# Side-chain chemistry of a minibinder against the mini-circle protein

The site considered here on the mini-circle protein mixes chemistries. Its helices present aromatic and aliphatic side chains beside glutamates, while neighbouring loops carry both arginines and an aspartate. A binder must cover nonpolar surface without leaving nearby charges stranded. The structures and outcomes described below are all computed, and none has been measured.

Target sequence: MLCAMTSPSNDSQSPAPASEREVLVEYLGHFRLTFARLCEDLTAEQLATRSVEPSSLSLLGLLRHLAKVEHIWFRITMEGNEIPRLYGTSEVVDADFDGAVADPEVVAEAWECWRREVAHAEEFVAQAASLELMSTHPTRDPISLRELLVHLIEEYARHCGHADLLRERIDGRTGH

Starting sequence of the 71-residue minibinder: MEEALRRFRLYFIDDMDSPDFLDDFPHFLRADGTTDEDFIRELFRFILRNGDDPEQALRVMRRLLELLERQ

Computed backbone of the complex, before any changes:
């Protein structure tokens, strides 16, 4: 009786449709996991490879980029913190794509950053009372949590498509 | 105009540090035939509001102007 993971329509003979919030969180979570799987079981050299010329994209660059995207949208935009952007300095070593070099320490740091920022984003969303919650950054144009979640699904889906092709060129796997 | 700026905001926030950021948006800037001074002025104000610092905003605006001059 402590397994009350209540669904608002738990007693229905057929499942109620997922709420808008449940759909958005499920789709975003799915693409986060899909992207992570596309980066698994690769060496640092493979992760840093720009395997689809003339594109400068690499899986490691995308991992760093998506960590930056999570950080910018949640910590800075939604929460209004005036802090430096992750992977956003002018130094090449800190740039998301140009700094994505074949170095095990760079790879480990990228995974740590991405996992940390995703965990933070998930906690923020779990604690938000409503999808109508507005961003609080002092100078940026406001965005609702609803619109942000849709945009992040778009962002991850687009980059998972990029990652599929990058990964396929490396070892023949995709995330389909 | 407002729809174009709304869409630009999302990509600007995602990619503001990328040197290639605007190369992926040339159709976005031409879709409405809006290359007039009013659109450029509003886009510049938008970048200043949504960027992190003035130097970065100027780099993005300079790149935008270069792309518009090719038209």
């Amino acid at each position: 009786m402590l397994c009350a993971m209540t669904s608002p329509s738990n007693d229905s003979q057929s499942p109620a449709p997922a709420s808008e919030r449940e759909v958005l969180v499920e789709y975003l979570g799915h693409f986060r996991l899909t992207f992570a799987r596309l980066c698994e079981d690769l060496t640092a050299e493979q992760l840093a490879t720009r395997s689809v010329e003339p594109s400068s994209l690499s899986l490691l660059g995308l991992l760093r980029h998506l960590a930056k995207v999570e950080h910018i949208w949640f910590r800075i935009t939604m929460e209004g913190n005036e802090i430096p952007r992750l992977y956003g300095t002018s130094e090449v070593v800190d740039a998301d794509f140009d700094g994505a070099v074949a170095d095990p320490e760079v790879v480990a740091e990228a995974w740590e950053c991405w996992r940390r920022e995703v965990a933070h984003a998930e906690e923020f969303v779990a604690q938000a009372a409503s999808l109508e919650l507005m961003s609080t950054h002092p100078t940026r144009d406001p965005i609702s949590l609803r619109e942000l979640l849709v945009h992040l699904i778009e962002e991850y889906a687009r980059h998972c498509g990029h990652a599929d092709l990058l990964r396929e060129r490396i070892d023949g796997r995709t995330g389909h | 105009m407002e729809e174009a700026l709304r869409r630009f905001r999302l990509y600007f926030i995602d990619d503001m540090d990328s040197p290639d950021f605007l190369d992926d948006f040339p159709h976005f800037l031409r879709a409405d035939g809006t290359t007039d001074e009013d659109f450029i002025r509003e886009l510049f104000r938008f970048i200043l509001r949504n960027g992190d610092d003035p130097e970065q905003a100027l780099r993005v605006m300079r790149r935008l102007l270069e792309l518009l001059e090719r038209q």

Initially, the binder's first helix lies against target Trp73 and His151, the following loop meets target Lys68 and Arg85, and the third helix contacts the target loop around Asp141. Every mutation is in the binder, and each mutant is built from and compared with the current lead, at first the starting design.

(1) The first mutant has histidine in place of Arg6 and leucine in place of Arg9. Arg6 grazes target Glu147, while Arg9 forms a salt bridge with it, touches Ile143 and hydrogen-bonds to the Pro142 backbone. Were the binder to take on both mutations, the predicted result would be a large loss of binding. No reliable complex emerges, perhaps because two positive charges disappear beside an acidic patch.

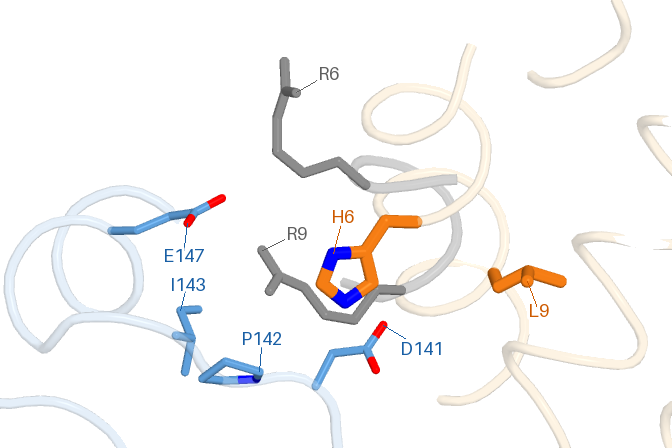
Histidine 6 and leucine 9 overlaid on the earlier pose near target Pro142 and Glu147, with old side chains gray, new ones orange and target residues blue. Each close-up shows one of several predicted models, with close polar atoms joined by dashes; the text goes by what most predictions agree on, which may be fewer bonds.

(2) Glutamine in place of Met16, which rests on target Arg85, accompanies isoleucine in place of Phe46, which rests on target Asp141. This pair favors predicted binding, and the mutant becomes the current lead. Gln16 retains its contact and Ile46 scarcely reaches Asp141, which gains a salt bridge from binder Arg45. Exchanging a phenyl ring for a countercharge may suit that carboxylate, although neither mutation is isolated.

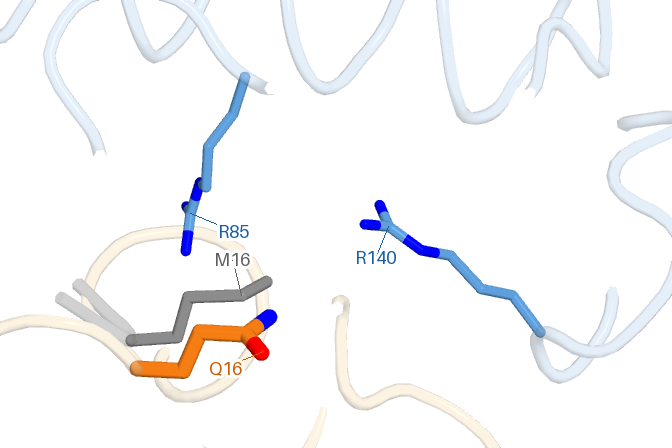
Glutamine in place of Met16, with target Arg85 and Arg140.

(3) Valine in place of Arg9 is combined with histidine in place of Tyr11. The arginine pairs with target Glu147; the tyrosine touches target His151 and hydrogen-bonds to Glu154. With these in place, modelled binding is far weaker than for the current lead. The binder finds no convincing position, plausibly because both shorter side chains fall short of the glutamates.

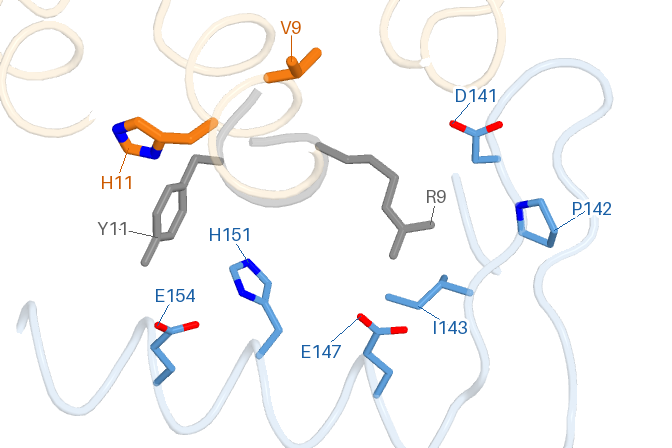
Valine 9 and histidine 11 overlaid on the earlier pose near target Glu147, His151 and Glu154.

(4) This mutant carries phenylalanine in place of Leu10 and alanine in place of Asp14. The leucine lies against target Trp73 and His151, and the aspartate hydrogen-bonds to both. With these mutations, the computed complex holds about as before, and the lead is retained. Phe10 additionally reaches target Ile143, Glu147 and Leu148, while Ala14 touches Trp73 but cannot make the side-chain hydrogen bonds. Better packing may offset lost polar contacts.

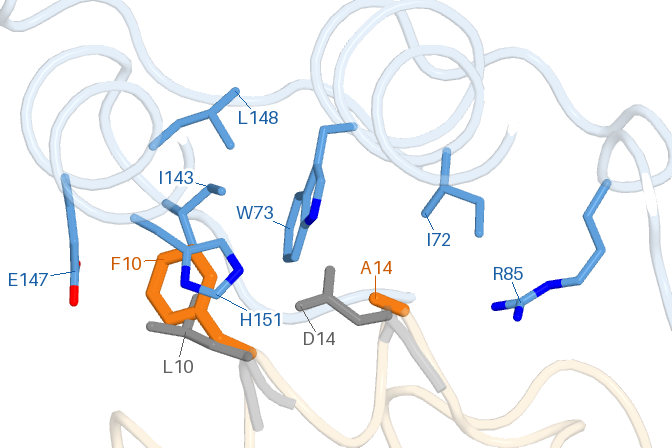
Phenylalanine 10 and alanine 14, with target Trp73, Ile143, Leu148 and His151.

(5) Methionine in place of Asp14, the partner of target Trp73 and His151, comes with glutamate in place of Asn50, which hydrogen-bonds to target Asp141. Were the binder to adopt them, the expected result would be a severe loss of binding. No dependable arrangement is found. Glu50 would set one carboxylate against another, a likely penalty, though methionine may contribute.

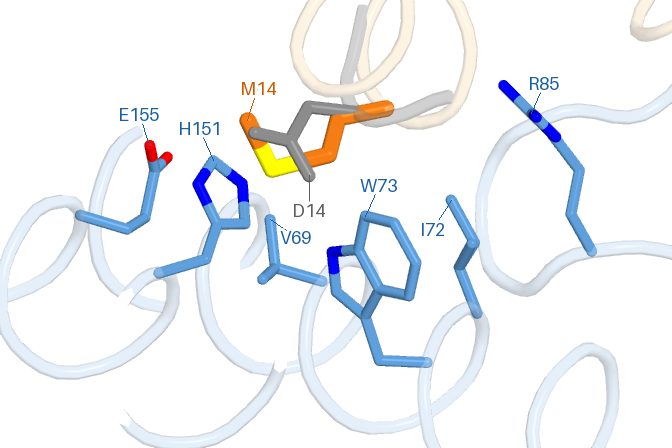
Methionine in place of Asp14, with target Trp73, His151 and Glu155.

(6) Leucine in place of Arg9, isoleucine in place of Leu10 and isoleucine in place of Arg45 are introduced together. The arginines pair with target Glu147 and Asp141, respectively, and Leu10 meets target Trp73 and His151. This combination strongly disfavors predicted binding. The docking becomes uncertain, consistent with hydrocarbon replacing two salt bridges.

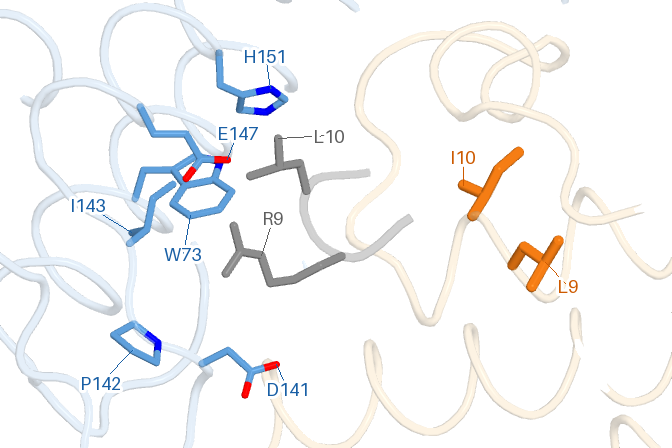
Leucine 9 and isoleucine 10 overlaid on the earlier pose near target Trp73, Asp141 and Glu147.

(7) The next mutant has histidine in place of Arg9, alanine in place of Leu10 and asparagine in place of Asp17. These positions respectively engage target Glu147, the Trp73 and His151 rings, and the positive Lys68 and Arg85. With all three in place, computed binding is much weaker than for the current lead. No trustworthy complex forms; charge pairing and nonpolar bulk are reduced together, so the cause cannot be assigned.

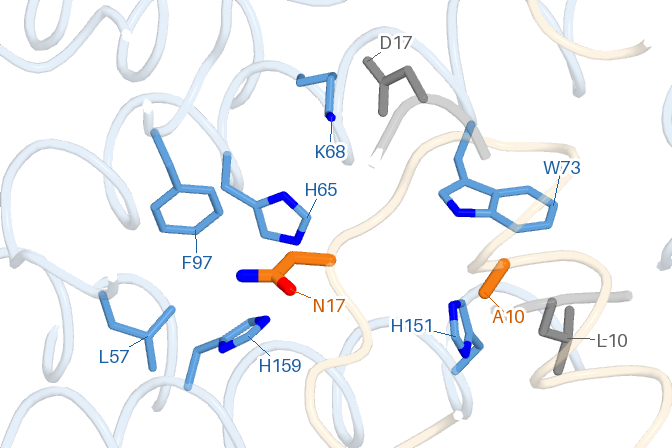
Alanine 10 and asparagine 17 overlaid on the earlier pose, with target Lys68, Trp73 and His151.

(8) Glutamate in place of Asp14, which hydrogen-bonds to target Trp73 and His151, joins tryptophan in place of Arg49, which bonds to target Thr139 and Asp141. With this pair, the modelled complex stays about as stable, leaving the lead unchanged. Glu14 keeps the hydrogen bonds and adds contact with target Val69. Trp49 lies along target Thr139 and Arg140 and hydrogen-bonds to Asp141, but forfeits the salt bridge, so gains and losses may cancel.

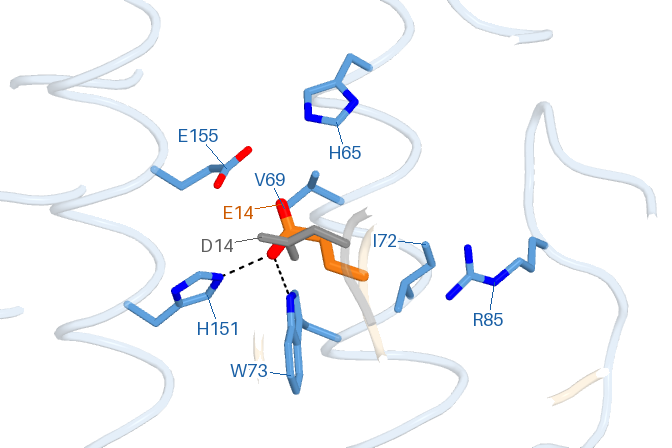
Glutamate in place of Asp14, with target Val69, Trp73 and His151.

(9) Glutamate in place of Asp14 is now paired with lysine in place of Arg49, altering the same contacts with target Trp73, His151, Thr139 and Asp141. Were the binder to take on these, the predicted result would be improved binding, and this mutant becomes the lead. Glu14 hydrogen-bonds to both rings and lies against them and Val69. Lys49 bonds to the Thr139 backbone and touches Asp141. Only position 49 differs from the preceding mutant, so lysine outperforms tryptophan here, perhaps through charge or flexibility, although it makes no salt bridge.

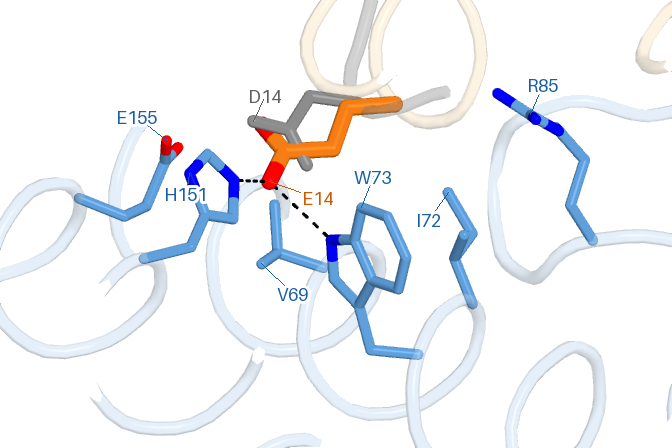
Glutamate in place of Asp14, with target Val69, Trp73, Arg85 and His151.

(10) Glutamate in place of Ile13, which lies against target Trp73 and Arg140, accompanies asparagine in place of Arg45, a partner of target Asp141. These mutations heavily disfavor binding in the model. The binder has no well-defined placement; burying a charge beside the indole and removing a salt bridge are both plausible causes.

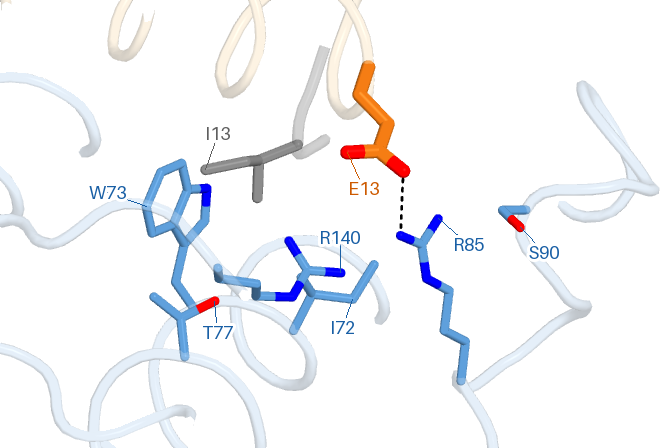
Glutamate in place of Ile13, with target Trp73, Arg85 and Arg140.

(11) Leucine in place of Glu3, which makes no lasting target contact, comes with phenylalanine in place of Leu10, which touches target Trp73 and His151. With both in place, predicted binding is stronger than for the current lead, which this mutant replaces. Leu3 remains uninvolved, whereas Phe10 again extends to target Ile143, Glu147 and Leu148. The ring probably fills this hollow better, now with the hydrogen bonds at position 14 preserved, though Leu3 could help indirectly.

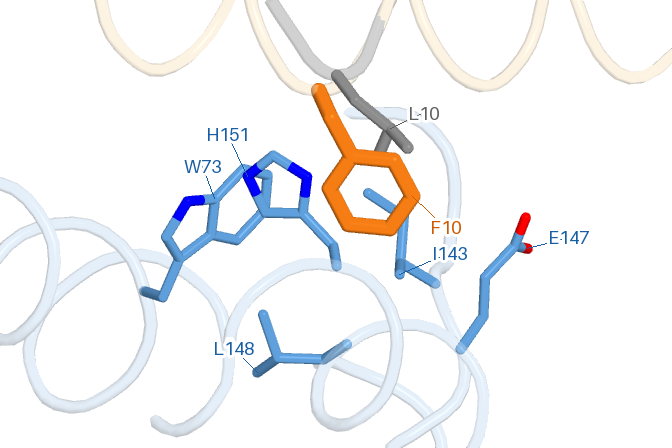
Phenylalanine in place of Leu10, with target Trp73, Ile143, Glu147, Leu148 and His151.

(12) This mutant has tyrosine in place of Arg7 and lysine in place of Arg9, whose salt bridges at this stage go to target Glu154 and Asp141, respectively. With these mutations, the computed complex is about as stable as before, and neither is kept. Tyr7 hydrogen-bonds to Glu154 and Lys9 preserves the bridge to Asp141, suggesting that position 9 needs positive charge more than arginine itself.

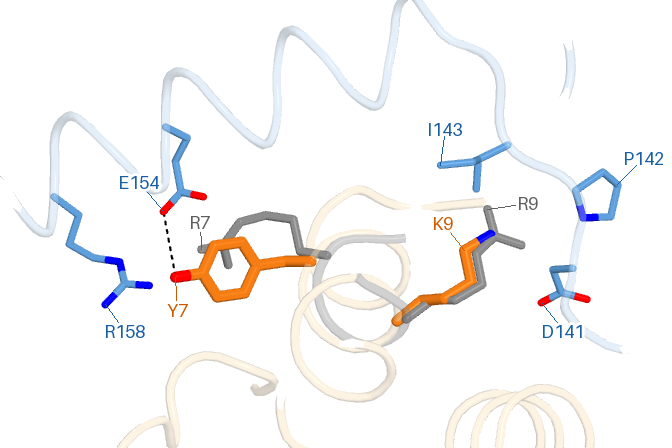
Tyrosine 7 and lysine 9, with target Asp141 and Glu154.

(13) Isoleucine in place of Ala4, leucine in place of Phe25 and leucine in place of Gln56 are combined. Only Gln56 approaches the target, brushing Ser90. Were the binder to accept all three, the expected result would be better binding, and they enter the lead. None touches the target steadily, so their contacts do not explain the gain. A subtle repositioning is possible, since binder Arg9, Asp17 and Lys49 gain contacts with target Ile143, Thr89 and Thr139, respectively.

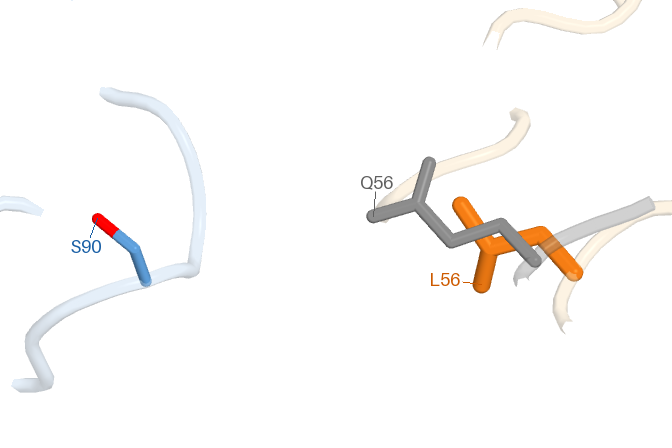
Leucine in place of Gln56, with target Ser90.

(14) Glycine in place of Tyr11, which covers target His151, Glu154 and Arg158, joins phenylalanine in place of Glu14, which hydrogen-bonds to target Trp73 and His151. The pair sharply disfavors predicted binding. No credible complex results. Glycine removes a broad contact and may loosen the helix, while phenylalanine may crowd a polar site.

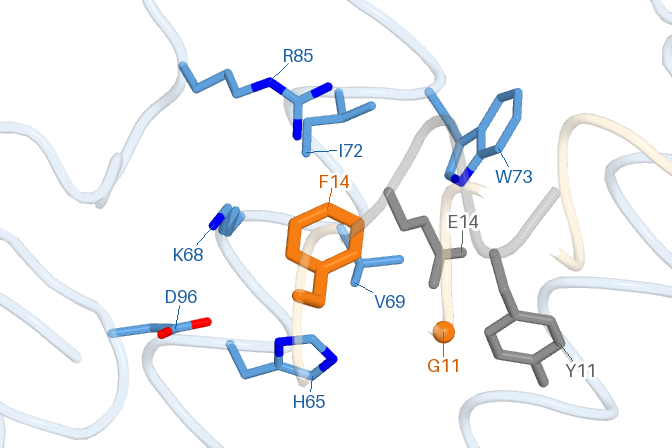
Glycine 11 and phenylalanine 14 overlaid on the earlier pose, with target Val69, Trp73 and Arg85.

(15) Glycine in place of Arg6, now salt-bridged to target Glu147, accompanies glutamate in place of Asp15, which only skims target His65 and Arg85. With these in place, modelled binding is far weaker than for the current lead. The binder's position is unresolved. A lost bridge and a less stable helix could account for this, though the longer acid may also fit poorly.

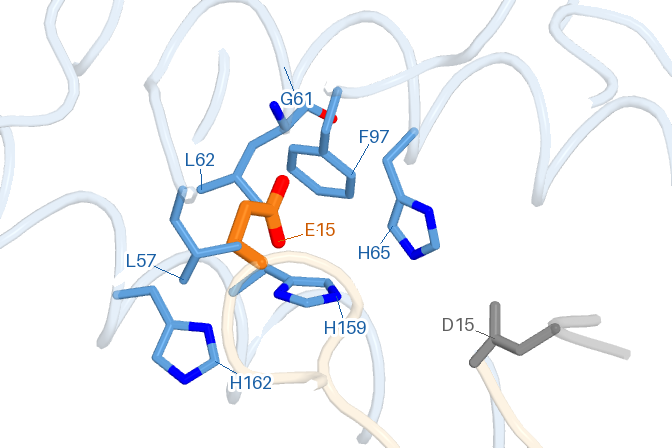
Glutamate in place of Asp15, overlaid on the earlier pose, with target Leu57, His65 and His159.

(16) Tyrosine in place of Arg6, the partner of target Glu147, comes with tyrosine in place of Lys49, which lies along target Thr139 and Arg140. Owing to these mutations, the predicted complex weakens, and the lead stands. Tyr6 hydrogen-bonds to Glu147, but Tyr49 keeps only a backbone hydrogen bond to Thr139. Binder Arg9 switches from Asp141 to Glu147, and Arg7 loses its bridge to Glu154, suggesting too little positive charge to go around.

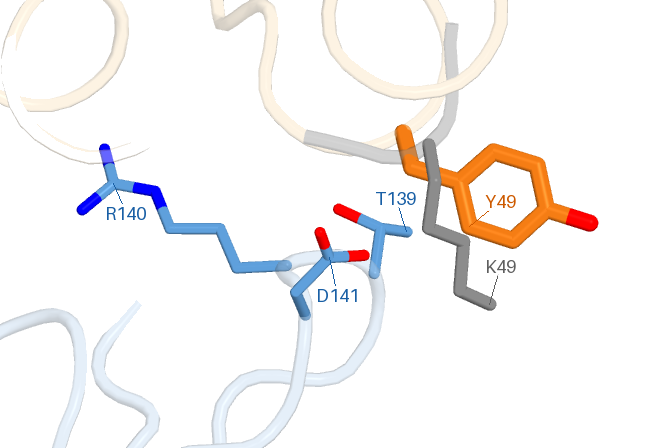
Tyrosine in place of Lys49, with target Thr139, Arg140 and Asp141.

(17) Methionine in place of Phe10, which fills the hollow beside target Trp73, is combined with valine in place of Gln16, which lightly contacts target Arg85 and Arg140. Were the binder to take on both, the computed result would be a large loss of binding. Met10 misses target Ile143 and Leu148, and Val16 only grazes Arg85. Poorer filling of the hollow is a likely cause, although valine's share is unknown.

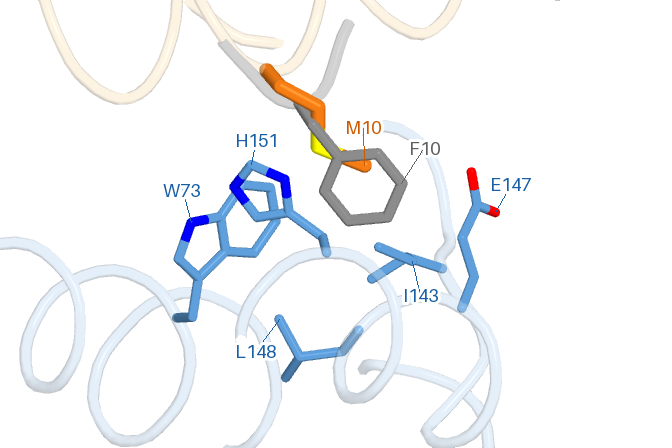
Methionine in place of Phe10, with target Trp73, Ile143, Leu148 and His151.

The best design overall is mutant 13, which also inherits the mutations of mutants 2, 9 and 11. Its interface is modelled with confidence, and its predicted binding is far better than that of the starting design.

Final sequence: MELILRRFRFYFIEDQDSPDFLDDLPHFLRADGTTDEDFIRELFRIILKNGDDPELALRVMRRLLELLERQ

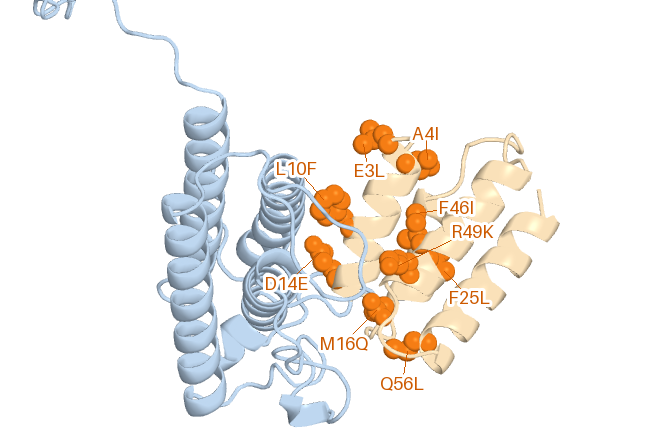
The final complex, with the target pale blue, the binder pale orange and side chains that differ from the start as orange spheres.

The predictions favor a nonpolar centre on the binder's first helix, with phenylalanine at position 10 spanning target Trp73, Ile143, Leu148 and His151, isoleucine at 13 against Trp73, and tyrosine at 11 over His151 and Arg158. At position 14 they favor a carboxylate that hydrogen-bonds to target Trp73 and His151, with glutamate adding packing despite the nearby Glu155.

Around this centre, the favored binder complements the target's charges. Positive residues at positions 6, 7, 9 and 45 meet target Glu147, Glu154 and Asp141, while Lys49 and Asn50 hold the loop from Thr139 to Asp141. Binder Asp17 pairs with target Lys68 and Arg85, and binder Asp52 with Arg85 and Arg140. The predictions argue against uncharged residues at 6 or 9, acids at 13 or 50, bulky nonpolar residues at 14, and glycine in the first helix. Because every mutant carries more than one mutation, these preferences remain inferences from combinations.